Substitutions in a nanobody designed against an ECF sigma factor

The starting design is a 124-residue nanobody that lays its CDR2 along an exposed strand of the target, an RNA polymerase sigma-70 factor of the ECF subfamily from Longibaculum muris. All structures and effects described here are unverified predictions from a structural model, not measurements.

Target sequence: MKKDEIDLLYQKYYYSLFLFAFSLTHQKADAEDLVMNTFVKALLSFEDGNLKAWLYTVLKNEFYNMTKKKKYVYTQTEIHFDCFQSSDDVLKECIHEEHKRWLYKNIYQLPKIEREVILLSVQDDLSDVEISQILNISVNYMRVIRYRVKEKLRKLSIEEDYL

Starting nanobody: QVQLQESGGGLVQAGGSLRLSCAASGRTDGIKYMGWFRQAPGKEREFVAAVDEDGYYLYYADSVKGRFTISRDNAKNTVFLQMNSLKPEDTAVYYCAGKLIIGVVFSPGNYDYWGKGTQVTVSS

Numbering is sequential along each chain, and residues belong to the binder unless marked as the target's. Tyr56, Leu58 and Tyr60 form backbone hydrogen bonds along target Tyr72 to Gln76. CDR1 lies near target Gln109 to Arg115, while CDR3 reaches target Phe22, His26 and Ile79. Each mutant is made from, and compared with, the running best.

As a variant of the starting design, Asp29 to Glu with Leu58 to Ile is predicted to bind about equally well. Position 29 still touches target Pro111. Ile58 keeps the contacts with target Lys71 and Val73 and the strand pairing, as suits a similarly sized hydrophobic residue. Neither substitution is kept.

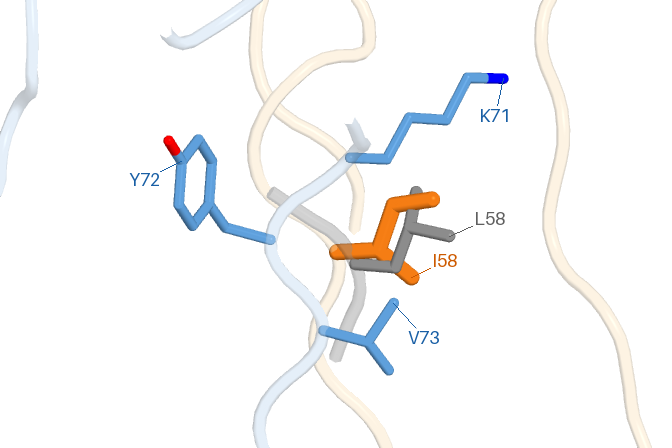
Leu58 to Ile beside target Lys71, Tyr72 and Val73, with the old side chain gray, the new one orange and the target blue. Throughout, dashed lines are the polar contacts of just the one model drawn; the discussion ignores those that don't recur across predictions.

Lys32 to Asn raises predicted binding. In CDR1, Lys32 bonds to the backbone of target Gln109 and Leu110 but holds its positive charge near target Arg115. Neutral Asn32 rests against target Pro111 and bonds to the backbone of target Lys112. Glu53 loses its salt bridge to target Arg115, while Asp29 gains one to target Arg148 and a hydrogen bond to target Tyr141. Relieved repulsion and this new anchor plausibly explain the gain. The mutant becomes the running best.

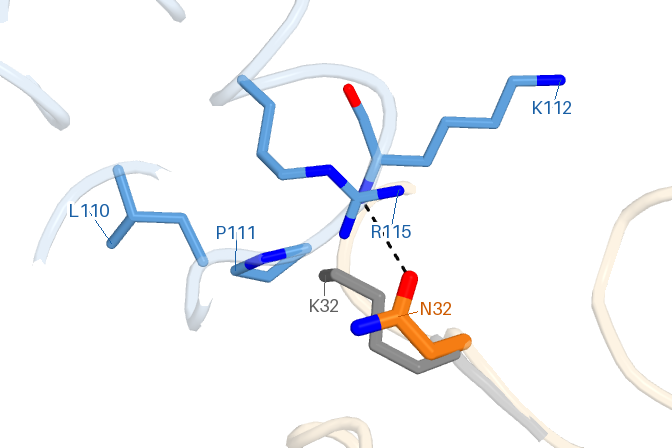
Lys32 to Asn near target Leu110, Pro111, Lys112 and Arg115, with the old binder laid onto the new pose.

With Ile101 to Leu and Ile102 to Trp in CDR3, the modelled interaction is strongly disfavoured. Leu101 presses closer to target Gln109, and Trp102 keeps target His26 while trading target Phe84 for Phe22 and Tyr108. The binder shifts, and Asp29 loses its bonds to target Tyr141 and Arg148. That loss may outweigh the new packing, though neither substitution can be blamed alone.

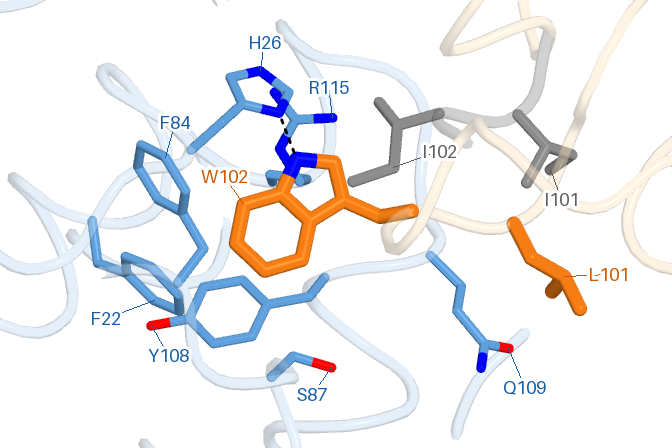
Ile101 to Leu and Ile102 to Trp among target Phe22, His26, Phe84, Tyr108 and Gln109.

Changing Tyr57 to Leu and Val104 to Ala seems to hurt predicted binding. Tyr57 hydrogen-bonds to target Gln27 and the backbone of target Thr25, and lies among target Tyr72, Tyr74 and Phe84. Leu57, lacking ring and hydroxyl, touches only target His26 and Tyr74. Position 104 moves from grazing target Asp82 to meeting target Ser86, and the Asp29 anchor is lost. The tyrosine's bonds may matter, but this pair does not isolate them.

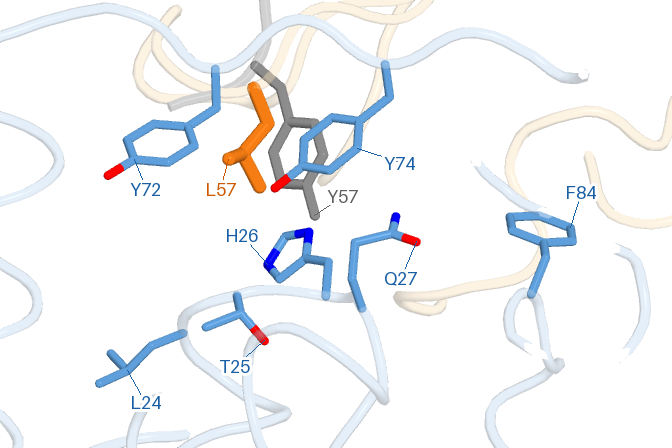
Tyr57 to Leu near target Thr25, His26, Gln27, Tyr72, Tyr74 and Phe84.

As a variant of the running best, Asp29 to Glu with Glu53 to Ser is expected to be a much weaker binder. The model cannot place it reliably, so its contacts are unknown. Lengthening Asp29 could disturb its fit with target Tyr141 and Arg148, which it had not reached when Glu was first tried. Ser53 also removes an acid beside target Lys112.

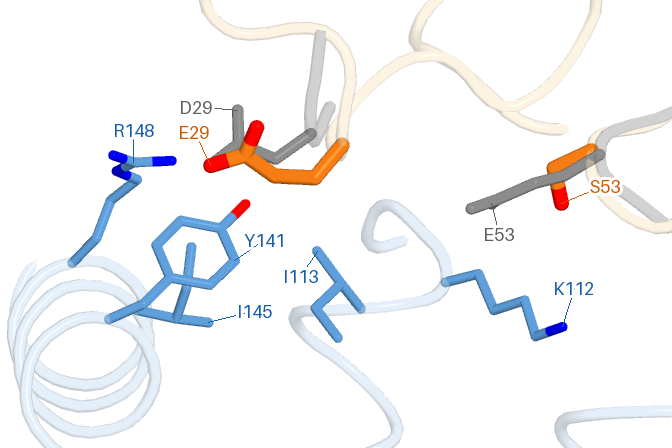
Asp29 to Glu and Glu53 to Ser laid onto the earlier pose, near target Lys112, Tyr141 and Arg148.

Arg27 to Gln with Tyr59 to Ile sends predicted binding sharply down. Again no dependable pose emerges. Gln27 removes a positive charge near target Arg148, which ought to be welcome, so suspicion falls tentatively on losing the Tyr59 ring from against target Tyr74 and Cys83.

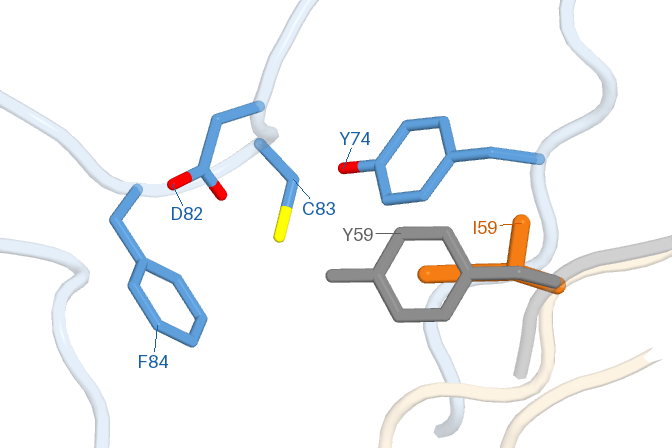
Tyr59 to Ile laid onto the earlier pose, near target Tyr74, Cys83 and Phe84.

Under Tyr56 to Ile, the computed interaction is heavily disfavoured. Tyr56 nestles among target Thr25, Phe63, Met66, Thr67, Lys70 and Tyr72 and hydrogen-bonds to target Asp30. Ile56 retains only target Phe63, Thr67 and the backbone pairing. The binder shifts and the Asp29 anchor breaks. This pocket appears to need a large ring with a polar tip.

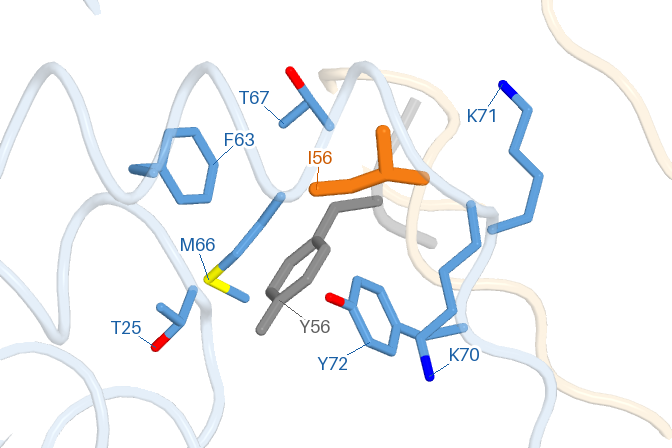
Tyr56 to Ile among target Thr25, Phe63, Met66, Thr67, Lys70 and Tyr72.

The change of Leu100 to Ser and Phe106 to Leu, both in CDR3, is predicted to help. Position 100 only brushes target Pro111 either way. Leu106 keeps target Gln76 and exchanges target Thr75 for the hydrophobic Ile79. Tyr59 also gains target Ile79 and framework Asp62 engages target Gln76, although Lys65 loses a salt bridge to target Glu78. The smaller side chain may let this edge settle, but the credit belongs to the pair. Both substitutions enter the running best.

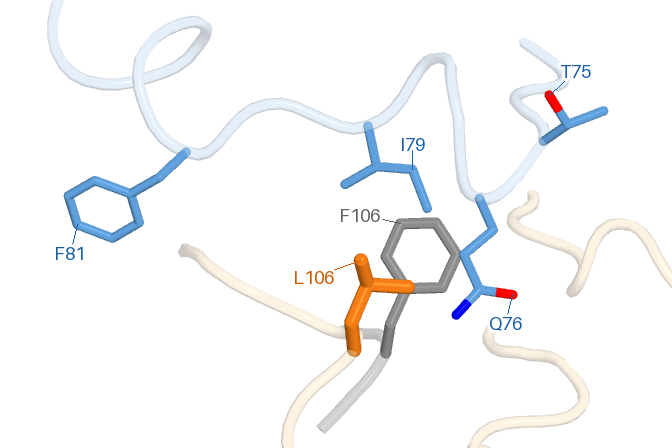
Phe106 to Leu beside target Thr75, Gln76, Ile79 and Phe81.

Relative to this new running best, Tyr56 to Arg with Tyr59 to Met gives a far weaker binder in the model. Arg56 keeps the strand pairing but, despite its charge, makes no bond to target Asp30, and it loses target Thr25, Met66 and Lys70. Met59 retains target Ile79 but not Tyr74. Flexible chains seem poor replacements for these rings, though their separate costs are unknown.

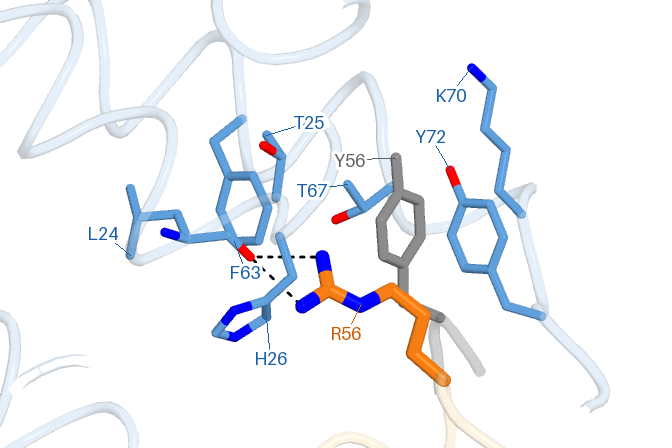
Tyr56 to Arg near target Thr25, Phe63, Thr67, Lys70 and Tyr72.

Tyr59 to Thr lowers predicted binding steeply. Threonine still touches target Ile79 but no longer reaches target Tyr74. As a lone substitution, it suggests that this aromatic packing is important, in keeping with the mutants carrying Ile or Met here.

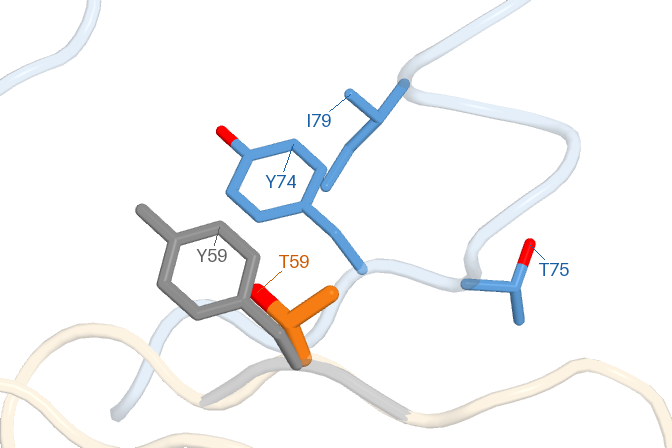
Tyr59 to Thr beside target Tyr74, Thr75 and Ile79, with the old binder laid onto the new pose.

With Tyr33 to Phe and Tyr57 to Trp, the predicted interaction is disfavoured. Phe33 sits closer to target Phe84. Trp57 spreads onto target Cys83 and Phe84 but gives up the hydrogen bonds to target Thr25 and Gln27. The Leu57 mutant lacks these too, hinting that extra surface does not replace the hydroxyl, although both mutants carry another substitution.

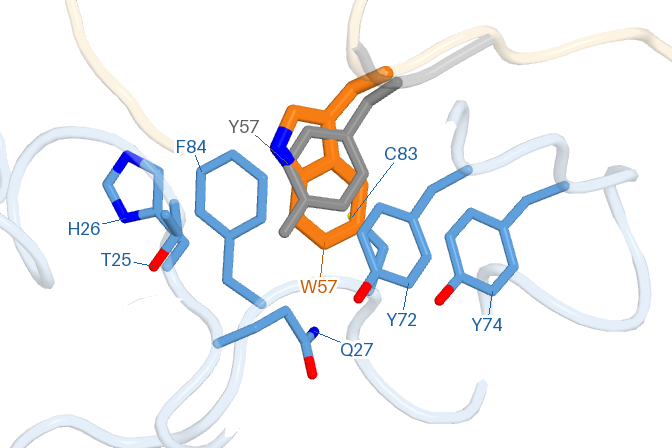
Tyr57 to Trp among target Thr25, Gln27, Tyr72, Tyr74, Cys83 and Phe84.

Changing Leu58 to Phe and Gly103 to Phe appears to hurt modelled binding badly. Phe58 preserves the strand pairing and adds target Lys71. Gly103 only skims target Phe81 and Phe84, whereas Phe103 meets target Phe22, Ser87 and Tyr108. The binder moves and Asp29 leaves target Tyr141, perhaps because the added bulk cannot fit the earlier pose.

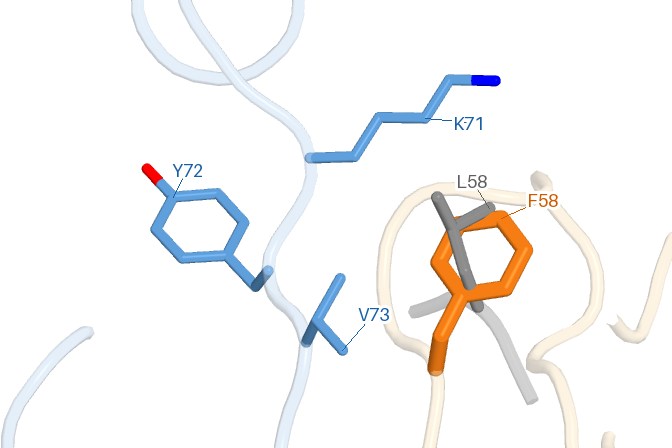
Leu58 to Phe beside target Lys71, Tyr72 and Val73.

As a variant of the running best, Asn32 to Val with Asp54 to Tyr is predicted to bind far more weakly. Val32 loses the bond to the backbone of target Lys112 and touches target His26 instead. Tyr54 gains target Leu24 and a hydrogen bond to target Glu116, but forfeits the salt bridge to target Lys112. The pose shifts and the Asp29 anchor goes. This basic patch probably prefers the small polar residues.

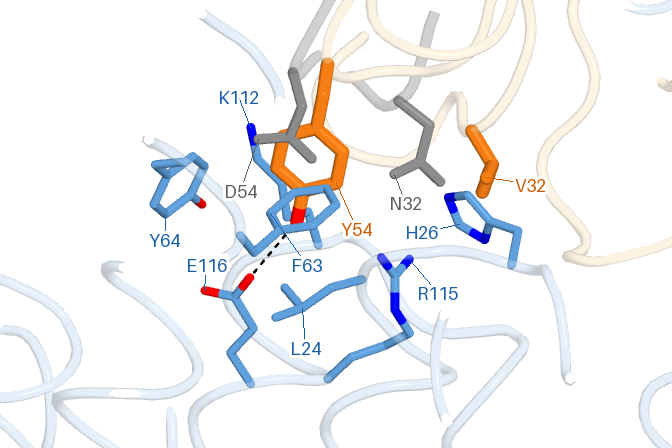
Asn32 to Val and Asp54 to Tyr near target Leu24, His26, Phe63, Lys112 and Glu116.

Asp29 to Asn brings predicted binding down substantially. The amide keeps the hydrogen bond to target Tyr141 and touches target Ile113, but cannot form the salt bridge to target Arg148. Since the shape is nearly unchanged, the missing charge is the likely cause.

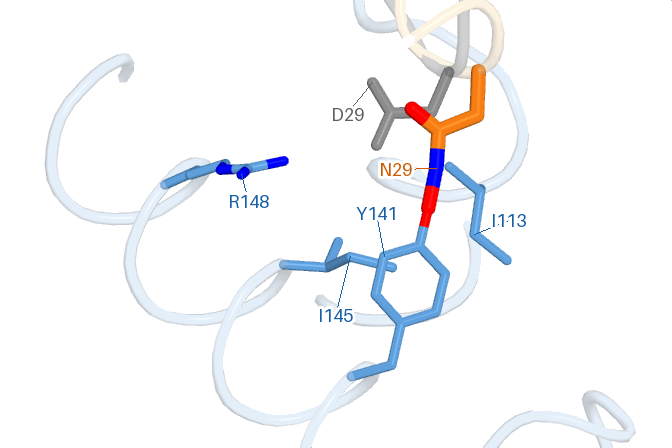
Asp29 to Asn near target Ile113, Tyr141, Ile145 and Arg148.

Under Asp29 to Ser, the expected interaction is disfavoured. Serine likewise bonds to target Tyr141 and loses target Arg148, again pointing to charge. Tyr57 gains contact with target Thr25 and His26, but the contacts do not clearly explain why serine costs less than asparagine.

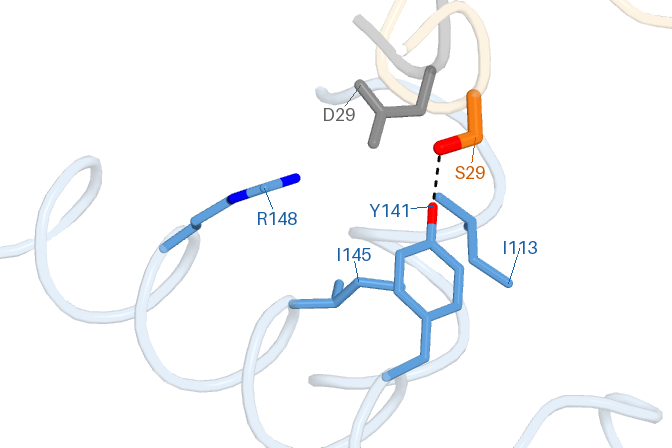
Asp29 to Ser near target Ile113, Tyr141, Ile145 and Arg148.

The Val105 to Lys change seems to do great harm to predicted binding. In CDR3, Val105 lies against target Ile79, while Lys105 meets target Ser86 instead. The binder shifts and Asp29 parts from target Tyr141. A long, charged side chain probably suits this hydrophobic spot poorly.

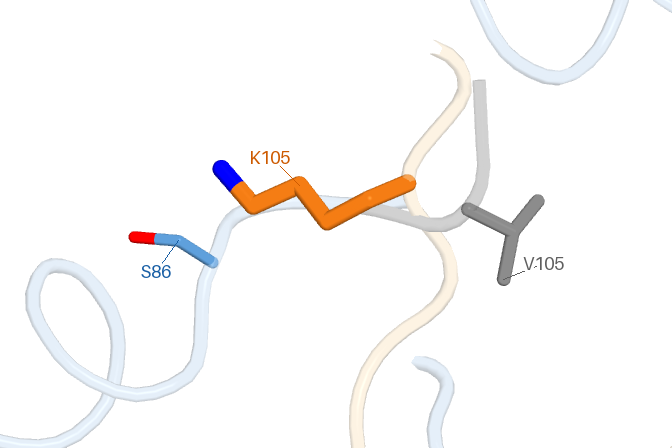
Val105 to Lys near target Ser86, with the old binder laid onto the new pose.

As a variant of the running best, Tyr33 to Phe with Ile102 to Trp is a stronger binder by prediction. Phe33 has no stable target contact. Trp102 leaves target Phe84 to lie against target His26 and Gln109, hydrogen-bonding to the former and pairing backbones with the latter. Asn32 now bonds to target Arg115 and the backbone of target Gln109 and Leu110, and the Asp29 anchor holds. Each substitution appeared earlier in a mutant predicted to bind less well, so their value may depend on the surrounding residues. Both are kept.

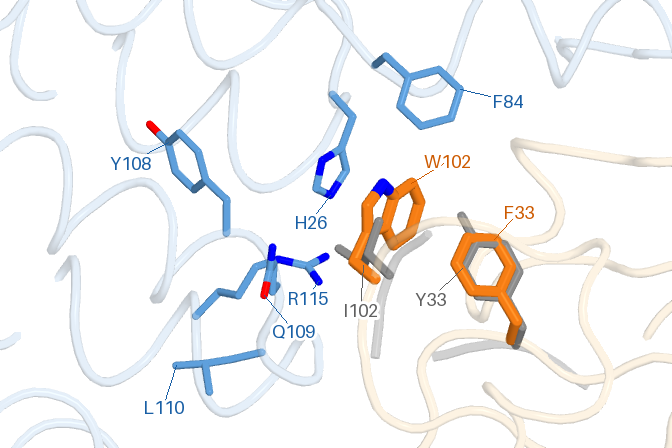
Tyr33 to Phe and Ile102 to Trp near target His26, Phe84, Gln109, Leu110 and Arg115.

The best design overall carries Lys32 to Asn, Tyr33 to Phe, Leu100 to Ser, Ile102 to Trp and Phe106 to Leu. Its interface is modelled with confidence, and it is predicted to bind far better than the start.

Final nanobody: QVQLQESGGGLVQAGGSLRLSCAASGRTDGINFMGWFRQAPGKEREFVAAVDEDGYYLYYADSVKGRFTISRDNAKNTVFLQMNSLKPEDTAVYYCAGKSIWGVVLSPGNYDYWGKGTQVTVSS

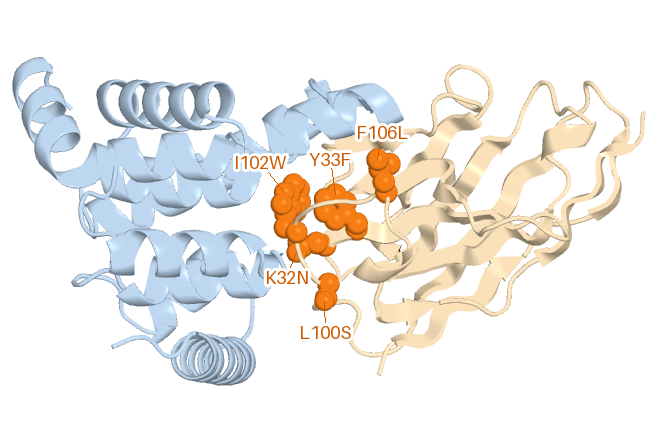
The final complex, with the target pale blue, the binder pale orange and the side chains that differ from the start as orange spheres.

For this target, the predictions favour a CDR2 paired with the strand around target Tyr72 to Tyr74, with Tyr56 filling the neighbouring pocket and Tyr59 against target Tyr74. Less directly, they support the hydroxyl of Tyr57 and a medium aliphatic residue at 58. Facing the target's basic patch, they favour Asp29 for target Arg148, neutral polar Asn at 32 and probably Asp54 for target Lys112. In CDR3 they favour Val105 near target Ile79, Leu106 together with Ser100, and Trp102 together with Phe33. They argue against replacing the CDR2 tyrosines, neutralising position 29, placing lysine at 32 or 105, and adding bulk that pulls Asp29 from its partners.